# Substitutions in a nanobody against Arabidopsis LPXK

The starting design is a 124-residue nanobody with no reliably predicted position on its target, the probable mitochondrial tetraacyldisaccharide 4'-kinase (LPXK) of Arabidopsis thaliana. All structures and outcomes are computed rather than measured, reflecting how a structure prediction model judges each variant's interface.

Target sequence: IASSLYGVALQIRRSLYRYSLLQKHRLPVPVISVGNLSWGGNGKTPMVEYISQFLVDSGLTPLILTRGYAGGDEVKMLERHLRGGPVKIGVGANRAATAALFLDKYGCVDSSSLRSFFDLHERAQVWTISEKIGCIILDDGMQHWSLSRDLEIVMLNGLNPWGNGHLMPHGPLREPLLALERADVAVVHHVDLITKQSLRDIENMIQGFKKSIPIFYSKMVPKYLFDVKNARSHVALEALRCASVLCVSAIGSADAFVKSIEMTGAHYVDRLDFSDHHLFEAEDVETMSRRAKGLEHKSNCKPIIVVTEKDYDRDPEILKCLDSYTVLVLCSELQITPILETDVDSFNYTLMKALAAKFYVSS

Starting nanobody: QVQLVESGGGVVQPGRSLRLSCAASGFTFSSYAMGWYRQAPGKQRELVASISSGGSTINYADSVKGRFTISRDNSKNTMYLQMNSLKPEDTAVYYCARVEVYDSSGYYEVFDYWGQGTQVTVSS

Structure prediction before any mutation:
Amino acid sequence: IASSLYGVALQIRRSLYRYSLLQKHRLPVPVISVGNLSWGGNGKTPMVEYISQFLVDSGLTPLILTRGYAGGDEVKMLERHLRGGPVKIGVGANRAATAALFLDKYGCVDSSSLRSFFDLHERAQVWTISEKIGCIILDDGMQHWSLSRDLEIVMLNGLNPWGNGHLMPHGPLREPLLALERADVAVVHHVDLITKQSLRDIENMIQGFKKSIPIFYSKMVPKYLFDVKNARSHVALEALRCASVLCVSAIGSADAFVKSIEMTGAHYVDRLDFSDHHLFEAEDVETMSRRAKGLEHKSNCKPIIVVTEKDYDRDPEILKCLDSYTVLVLCSELQITPILETDVDSFNYTLMKALAAKFYVSS
Amino acid sequence: QVQLVESGGGVVQPGRSLRLSCAASGFTFSSYAMGWYRQAPGKQRELVASISSGGSTINYADSVKGRFTISRDNSKNTMYLQMNSLKPEDTAVYYCARVEVYDSSGYYEVFDYWGQGTQVTVSS
């Protein structure tokens, strides 16, 4: 009886805490939201990583807040990429509660120190304020309205920005396109894979909802590979040149992955596509082996099996079962493509300007 | 109202197996990570295992790694703990718990609701 009353008291206290957050809670550090209007291939997670690294390089310690959807494979990738650095990653359904806990645990940079930081940064100087949390990044934050944000970044998949134009469940849109009015910055992803006319059409649509919105462009750039049996290995992309390659993936953008491998100069490229988010099993490993043997026969050389980072991070151990073949993981990085060829710093400047504005009088 | 009900405990000989179940109600089970804790007589509660909402991220205490397997069935709102090769030091009350906050580095978990516990006794 006493434990039941205690349990009810704890539940009431939690409800009251959540109630206060329904009023769009303002946090004591700048908040960046990275979100999208549709599911799939938008570059959201690579952008969260890019911003995190930029903030670290600028001297601030970011906290990433995420819900950990779909078994957390994108969270695992962020962890692997950001391991050893100062970035904090908090996973929880209640973003405001997670923020409060982590700010209490790690501390937050005070307002006067943040104001000084942004004043000095505008003079193009770099310095580290503290290991305390200086900024929060909401991963997939556009639909999370209970937290005030200082910057709303919306990612759009250049290959399929609107889907079929319908909201879920009839299409991939999570909100009507009118939601673009809430965006402070729009980023069109995969711009290297679309025509200039398609890009112009996307820009016109975005500007139809918010005329003066800054629009930036991004792409994924292959950088290196690593061997699944040694995650610390670093294999140059040139290792695929003139090779026979079997591309294996369970992602929503398999065509983009295969195109990336074809551009390395591989002689033979075969593919084995699984449904998005498929978790590899022993039967799948056998299928990969059989397909690789077939390619080996056709090409008279032993093929290299290449997988995506997402597929590796879902289950790193299952891929090690391919003892007879070299299995490599393709590692790519998000690159911001400026409106003008030489203005790569424009996105970073826009980011810092928006965060600095938090400390001016009108708030 | 959140409810977590453990079952499957009992008395077993060393080297044998037990399977614990945790039935969840009063919340959207598939949205929450879950965990098993245990408390031996005279000792503090310790984490045994945790599992993400989708089941893909799993952590084990070093003392049970390789012997215990955590799993979940979101369609039945149930979490499981398969305990193989049981040892006398596994004797404890086992608790099901819901994760409130999860550090994705794998080392910080906050649990907000707990079950009543189920006794596991390993003795010859």
């Amino acid at each position: 009886i006493a434990s039941s009353l205690y349990g009810v008291a704890l539940q009431i206290r939690r409800s009251l805490y959540r109630y206060s957050l329904l009023q769009k809670h303002r946090l004591p550090v700048p908040v960046i939201s990275v979100g999208n209007l549709s599911w799939g291939g938008n570059g959201k997670t690579p952008m969260v990583e890019y911003i995190s690294q930029f903030l670290v390089d600028s001297g601030l310690t970011p906290l990433i807040l995420t819900r950990g959807y779909a078994g957390g494979d994108e969270v695992k990738m962020l962890e692997r990429h950001l391991r050893g650095g100062p970035v904090k990653i908090g996973v929880g359904a209640n973003r405001a509660a997670t923020a409060a806990l982590f700010l209490d645990k790690y501390g937050c940079v005070d307002s006067s120190s943040l104001r000084s930081f942004f004043d000095l940064h505008e003079r193009a100087q770099v310095w580290t304020i503290s290991e305390k949390i200086g900024c929060i990044i909401l991963d997939d934050g556009m639909q999370h309205w209970s937290l005030s944000r200082d910057l709303e970044i919306v990612m759009l998949n250049g290959l399929n920005p609107w889907g079929n134009g319908h909201l879920m469940p009839h299409g991939p849109l999570r909100e009507p396109l009118l939601a673009l009015e809430r965006a402070d910055v729009a980023v069109v992803h995969h711009v290297d894979l679309i025509t200039k006319q398609s890009l112009r059409d996307i820009e016109n649509m975005i500007q139809g909802f918010k005329k003066s919105i800054p629009i930036f462009y991004s792409k994924m750039v292959p950088k290196y590979l690593f061997d699944v049996k040694n995650a610390r290995s670093h294999v140059a992309l040139e290792a695929l040149r003139c090779a026979s390659v079997l591309c294996v993936s369970a992602i929503g953008s398999a065509d983009a992955f295969v195109k990336s491998i074809e551009m390395t100069g591989a002689h033979y490229v075969d593919r084995l596509d699984f449904s998005d988010h498929h978790l590899f099993e022993a039967e799948d490993v056998e299928t990969m082996s059989r397909r690789a043997k077939g390619l080996e026969h056709k090409s008279n050389c032993k093929p290299i099996i290449v997988v995506t980072e997402k597929d590796y991070d879902r289950d790193p151990e299952i891929l090690k079962c391919l003892d007879s073949y070299t299995v490599l993981v393709l590692c790519s990085e998000l690159q911001i493509t400026p409106i003008l060829e030489t203005d790569v710093d424009s996105f970073n400047y826009t980011l810092m300007k928006a965060l600095a504005a938090k400390f001016y009088v009108s708030s | 109202q959140v409810q977590l009900v453990e079952s499957g405990g009992g008395v077993v000989q060393p080297g044998r197996s037990l399977r614990l179940s945790c039935a969840a109600s009063g919340f959207t089970f598939s949205s929450y990570a879950m965990g098993w804790y245990r408390q031996a007589p005279g000792k503090q509660r310790e984490l045994v295992a945790s599992i993400s909402s989708g089941g893909s991220t799993i952590n084990y205490a070093d003392s049970v790694k390789g012997r215990f397997t955590i799993s979940r069935d979101n369609s039945k709102n149930t979490m499981y703990l398969q305990m193989n090769s049981l040892k006398p030091e596994d004797t404890a009350v086992y608790y099901c718990a819901r994760v409130e906050v999860y550090d994705s580095s794998g080392y910080y978990e906050v649990f907000d609701y707990w079950g009543q516990g189920t006794q596991v006794t390993v003795s010859s």

Numbering runs sequentially along each chain, without an antibody scheme. Every substitution is made in the template, meaning the best nanobody so far.

## Mutant 1: Pro113

Proline in place of Tyr113, at the end of CDR3, ranks just as poorly as the starting design. Proline removes an aromatic ring and restricts the backbone, but neither version settles convincingly on the target. The starting design remains the template.

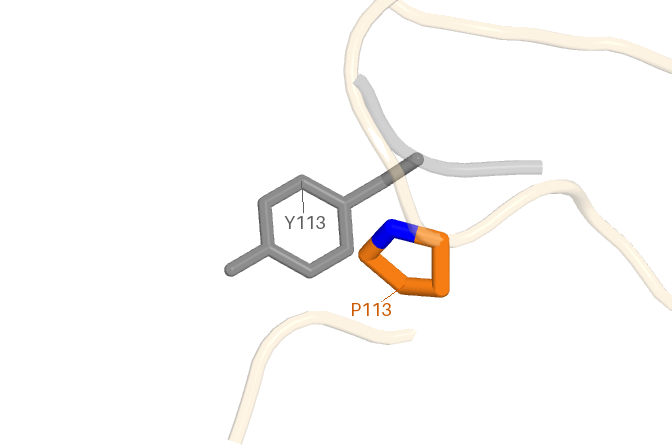
Proline (orange) in place of Tyr113 (gray), with the old binder overlaid on the new pose and no target residue (blue in close-ups) near enough to draw. Each close-up shows one of several predicted models, with close polar atoms joined by dashes; the text goes by what most predictions agree on, which may be fewer bonds.

## Mutant 2: Ile101

Isoleucine in place of Val101, in CDR3, is predicted to improve binding. The side chain stays branched and hydrophobic while growing by one carbon. The nanobody's placement is still uncertain, so no contact explains the gain. This mutant becomes the template.

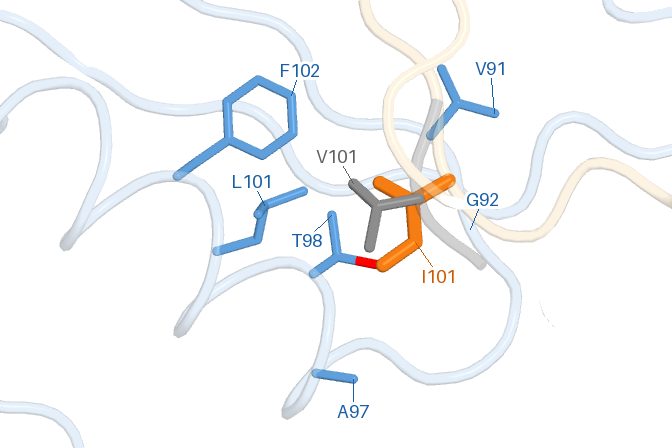
Isoleucine in place of Val101, with target residues including Val91, Thr98, Leu101 and Phe102.

## Mutant 3: Trp56, Met101, Leu103 and Thr104

Tryptophan in place of Ser56 in CDR2 joins three CDR3 substitutions: methionine in place of Ile101, leucine in place of Asp103 and threonine in place of Ser104. The combination probably ranks lower. The loops become more hydrophobic and lose a negative charge, but neither design has a dependable pose to interpret. The template is unchanged.

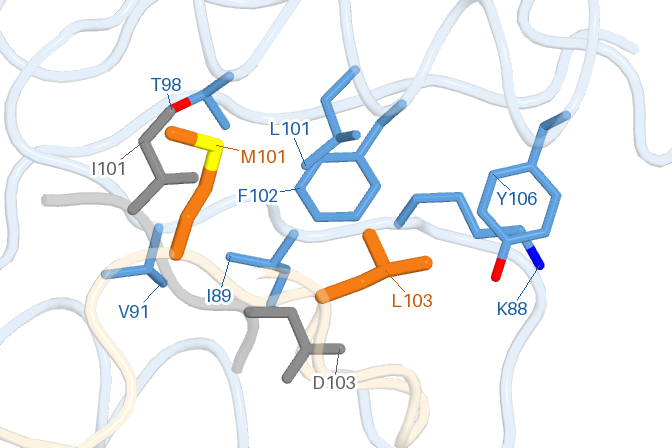
Methionine in place of Ile101 and leucine in place of Asp103, with target Ile89, Leu101, Phe102 and Tyr106 among those drawn.

## Mutant 4: Asp30, Asp31, Val101, Glu103 and Thr104

CDR1 takes aspartate in place of both Ser30 and Ser31, while CDR3 takes valine in place of Ile101, glutamate in place of Asp103 and threonine in place of Ser104. The result is a slight predicted gain.

An interface can now be read. Binder Asp31 forms a salt bridge with target Arg67, while Asp30 has no lasting partner. The restored Val101 rests against Thr98, Leu101 and Phe102 of a target helix, a largely nonpolar patch suited to an aliphatic side chain. Binder Glu103 lies against target Phe102 and Tyr106, hydrogen-bonding to the latter. Binder Thr104 meets target Glu79 and Ile89, making a backbone-to-backbone hydrogen bond with the isoleucine. No substitution can be credited alone, and all five are carried forward.

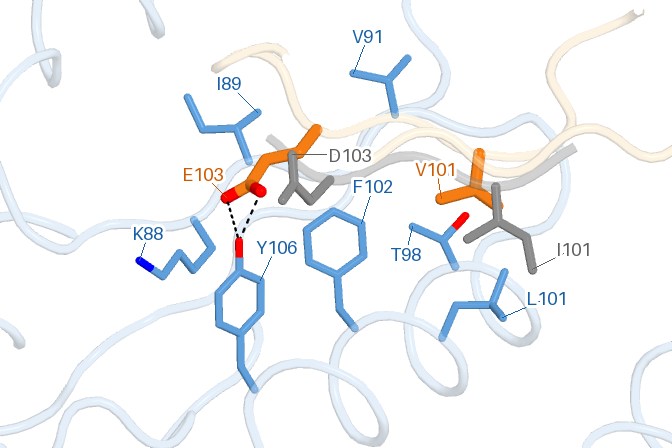
Valine in place of Ile101 and glutamate in place of Asp103, with the old binder overlaid on the new pose near target Thr98, Leu101, Phe102 and Tyr106.

## Mutant 5: Glu102 and His104

With glutamate in place of Tyr102 and histidine in place of Thr104, both in CDR3, the nanobody underperforms in silico. In the template, these positions lie against target Val91 and Ile89 respectively, hydrogen-bonding to that strand backbone to backbone. The mutant loses its reliable placement altogether. The pairing may need side chains that fit the hydrophobic strand, though either substitution could be responsible. Neither is kept.

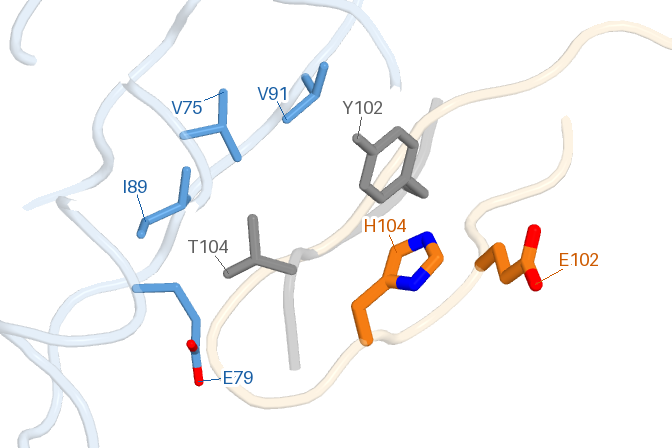
Glutamate in place of Tyr102 and histidine in place of Thr104, with target Val75, Glu79, Ile89 and Val91.

## Mutant 6: Ser30, Asp56, Gln100 and Glu107

This mutant has serine in place of Asp30 in CDR1, aspartate in place of Ser56 in CDR2, and glutamine in place of Glu100 plus glutamate in place of Tyr107 in CDR3. It ranks far higher.

Where binder Ser56 only grazes target Gly71 and Lys76, aspartate forms a salt bridge with that lysine. Binder Glu100 skims target Val91, Gly92, Ala93 and Ala97, whereas glutamine settles against target Leu101. Binder Glu107 brushes target Tyr106, where the old tyrosine has no persistent contact, and position 30 stays free. Pairing one charge and removing another from a nonpolar surface may both help, but their shares are unknown. All four enter the template.

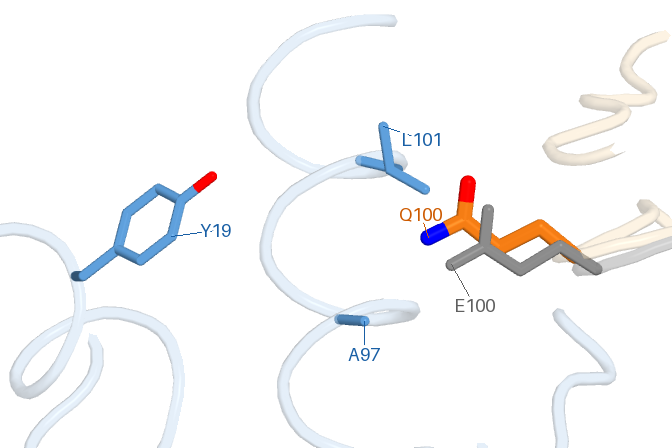
Glutamine in place of Glu100, with target Tyr19, Ala97 and Leu101.

## Mutant 7: Val50, Tyr59 and Lys107

Valine in place of Ser50 and tyrosine in place of Asn59 in CDR2, with lysine in place of Glu107 in CDR3, give a large predicted loss. Neither CDR2 position engages the target steadily before or after, and binder residue 107 still just brushes target Tyr106. The contacts do not explain the drop, and the template stands.

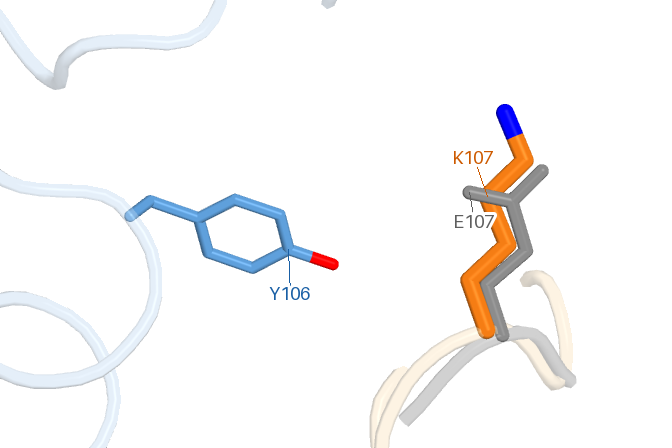
Lysine in place of Glu107, with target Tyr106.

## Mutant 8: Phe99 and Lys107

Phenylalanine in place of Val99 and lysine in place of Glu107, both in CDR3, are together predicted to be harmful. Binder position 99 stays off the target, and position 107 keeps its faint contact with target Tyr106. Farther away, binder Asp56 leans on target Lys76 but loses the salt bridge. This suggests a small shift in how the loops sit, which either substitution might cause. Both are dropped.

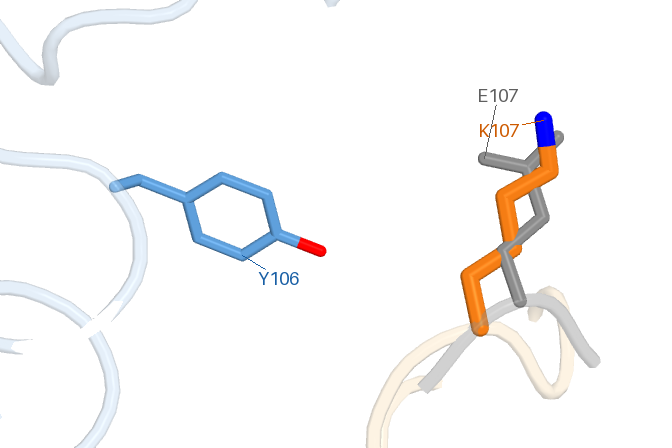
Target Tyr106 beside lysine in place of the binder's Glu107.

## Mutant 9: Trp57 and Trp102

Tryptophan in place of both Thr57 in CDR2 and Tyr102 in CDR3 outperforms the template in silico. Binder Thr57 hardly reaches target Lys76, while the broad indole spreads over Val75, Lys76 and Glu79 of a target helix. Binder Trp102 keeps the tyrosine's packing and backbone hydrogen bond with target Val91.

The gain comes despite the loss of the salt bridge from binder Asp56 to target Lys76. Wider packing at position 57 is a plausible reason, although it is not tested alone. Both tryptophans are carried forward.

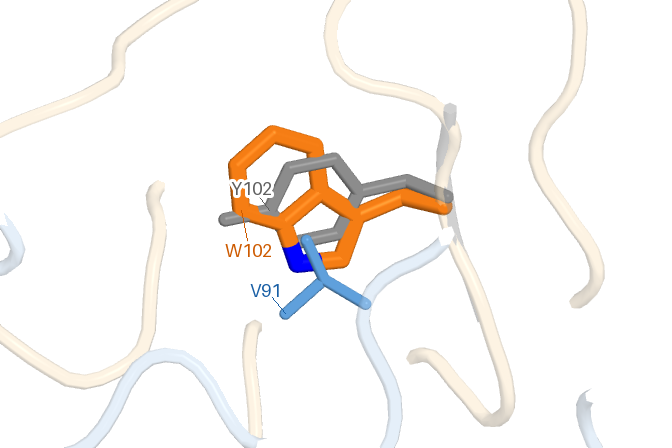
Tryptophan in place of Tyr102, with target Val91.

## Mutant 10: Arg109

Arginine in place of Glu109, in CDR3, is predicted to be harmless, ranking about level with the template. Neither side chain holds a target contact, which may be why the charge reversal is tolerated. Elsewhere, binder Ser53 gains packing against target Tyr69 and a hydrogen bond to its backbone, and binder Asp56 meets target Gly72, while binder Val110 leaves target Leu101. The template keeps Glu109.

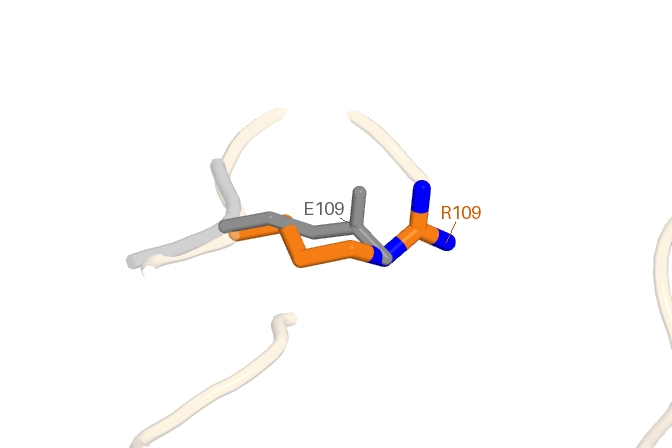
Arginine in place of Glu109, with no target residue close enough to show.

## Mutant 11: Tyr57, Arg100 and Lys107

Tyrosine in place of Trp57, arginine in place of Gln100 and lysine in place of Glu107 are together predicted to impair binding severely. The smaller CDR2 ring keeps its packing only with target Glu79. In CDR3, Arg100 merely skims target Leu101 and nearby residues, and Lys107, like the glutamate, grazes target Lys105 and Tyr106.

Binder Asp31 loses its salt bridge to target Arg67, and binder Tyr32 leaves target Ala93. Binder Asp56 regains its salt bridge with target Lys76 but loses a backbone hydrogen bond to it. Reduced packing and added positive charge near a basic surface could both contribute. The template stays.

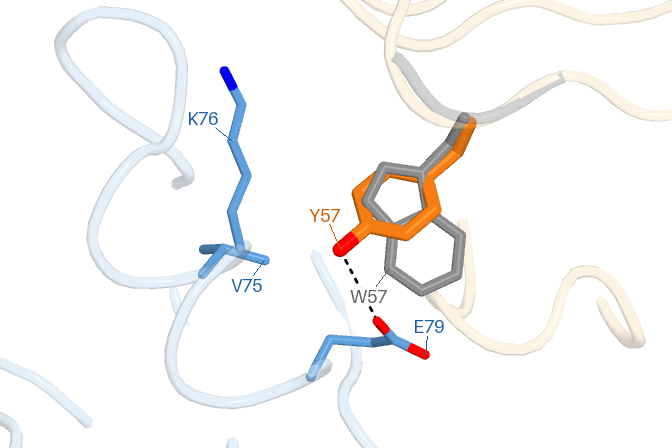
Tyrosine in place of Trp57, with the old binder overlaid on the new pose beside target Val75, Lys76 and Glu79.

## Mutant 12: Tyr57, Tyr102 and Lys107

With tyrosine in place of both Trp57 and Trp102, and lysine in place of Glu107, the design ranks lower. Binder Tyr57 makes only glancing contact with target Val75, Lys76 and Glu79, and binder Asp56 loses its backbone hydrogen bond to that lysine. Binder Tyr102 preserves both interactions with target Val91, while binder Lys107 grazes target Tyr106 but no longer Lys105. Looser CDR2 packing is a possible cause, as is the charge reversal. None is retained.

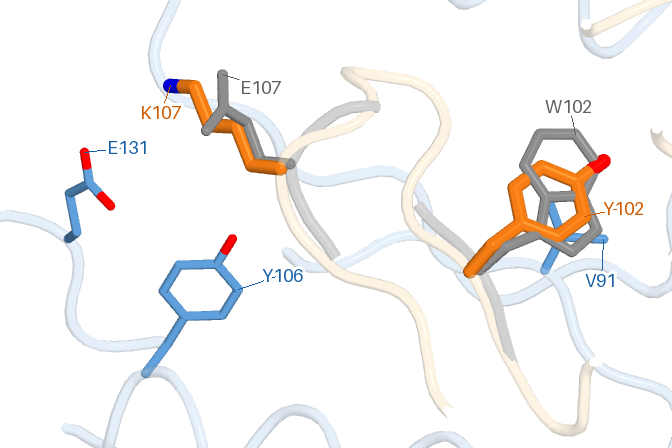
Tyrosine in place of Trp102 and lysine in place of Glu107, with target Val91, Tyr106 and Glu131.

## Mutant 13: Thr58 and Lys100

Threonine in place of Ile58 in CDR2 and lysine in place of Gln100 in CDR3 bring a predicted loss. Position 58 has no steady partner in either form, and the lysine still lies against target Leu101. However, binder Asp31 and Tyr32 lose their contacts with target Arg67 and Ala93. The Arg100 mutant shows the same losses, hinting that a positive charge here unsettles CDR1. The template is unchanged.

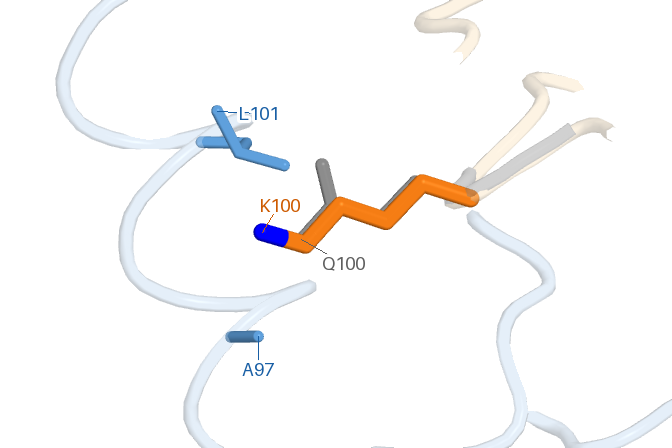
Lysine in place of Gln100, with target Ala97 and Leu101.

## Mutant 14: Glu31 and Ala35

Glutamate in place of Asp31 and alanine in place of Gly35, both in CDR1, are predicted to be helpful as a pair. The longer acid keeps the salt bridge with target Arg67, and position 35 remains off the interface, so no new contact explains the gain. Glutamate may reach its partner more easily, or alanine may steady the base of the loop. Both are kept.

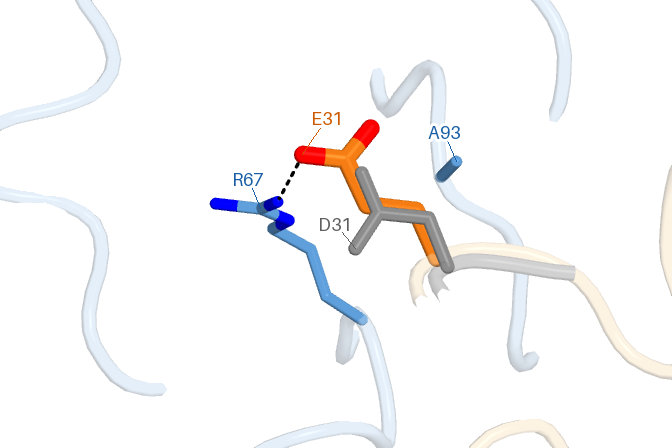
Glutamate in place of Asp31, with target Arg67 and Ala93.

## The resulting design

Mutant 14 is the best design overall, ranking far higher than the start, with a confidently predicted interface. It differs from the start at Glu31, Ala35, Asp56, Trp57, Gln100, Trp102, Glu103, Thr104 and Glu107.

Final sequence: QVQLVESGGGVVQPGRSLRLSCAASGFTFSEYAMAWYRQAPGKQRELVASISSGGDWINYADSVKGRFTISRDNSKNTMYLQMNSLKPEDTAVYYCARVQVWETSGEYEVFDYWGQGTQVTVSS

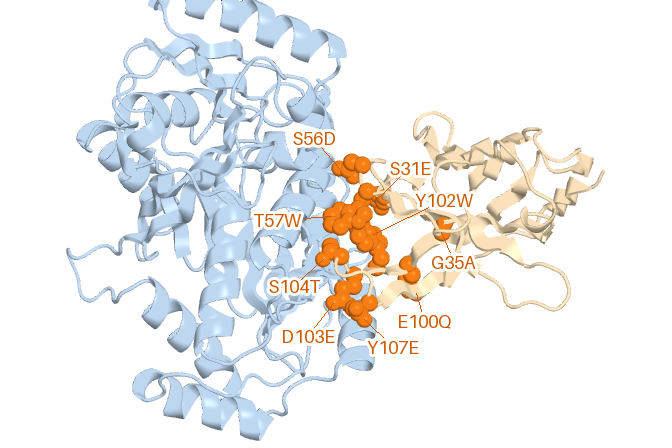
The whole final complex, with the target pale blue, the binder pale orange and side chains that differ from the start as orange spheres.

## What this target wants from a binder

The predictions favor a CDR3 that pairs with the target strand at Ile89 and Val91, using an aromatic residue at binder position 102 and threonine at 104. The same loop covers the target helix around Leu101 and Phe102 with neutral Gln100, aliphatic Val101 and Val110, and aromatic Tyr108. Binder Glu103 and Tyr108 add hydrogen bonds to target Tyr106 and the backbone of target Leu101, respectively.

Around this core, the favored CDR1 has an acid at 31 facing target Arg67, and Tyr32 against target Ala93. In CDR2, Asp56 and a broad tryptophan at 57 cover the helix around target Lys76, where a salt bridge appears optional.

The predictions disfavor mutants with a positive charge at binder position 100, lysine at 107, tyrosine at 57, or Glu102 paired with His104. Each of these appears only alongside other substitutions, so the individual penalties are inferred.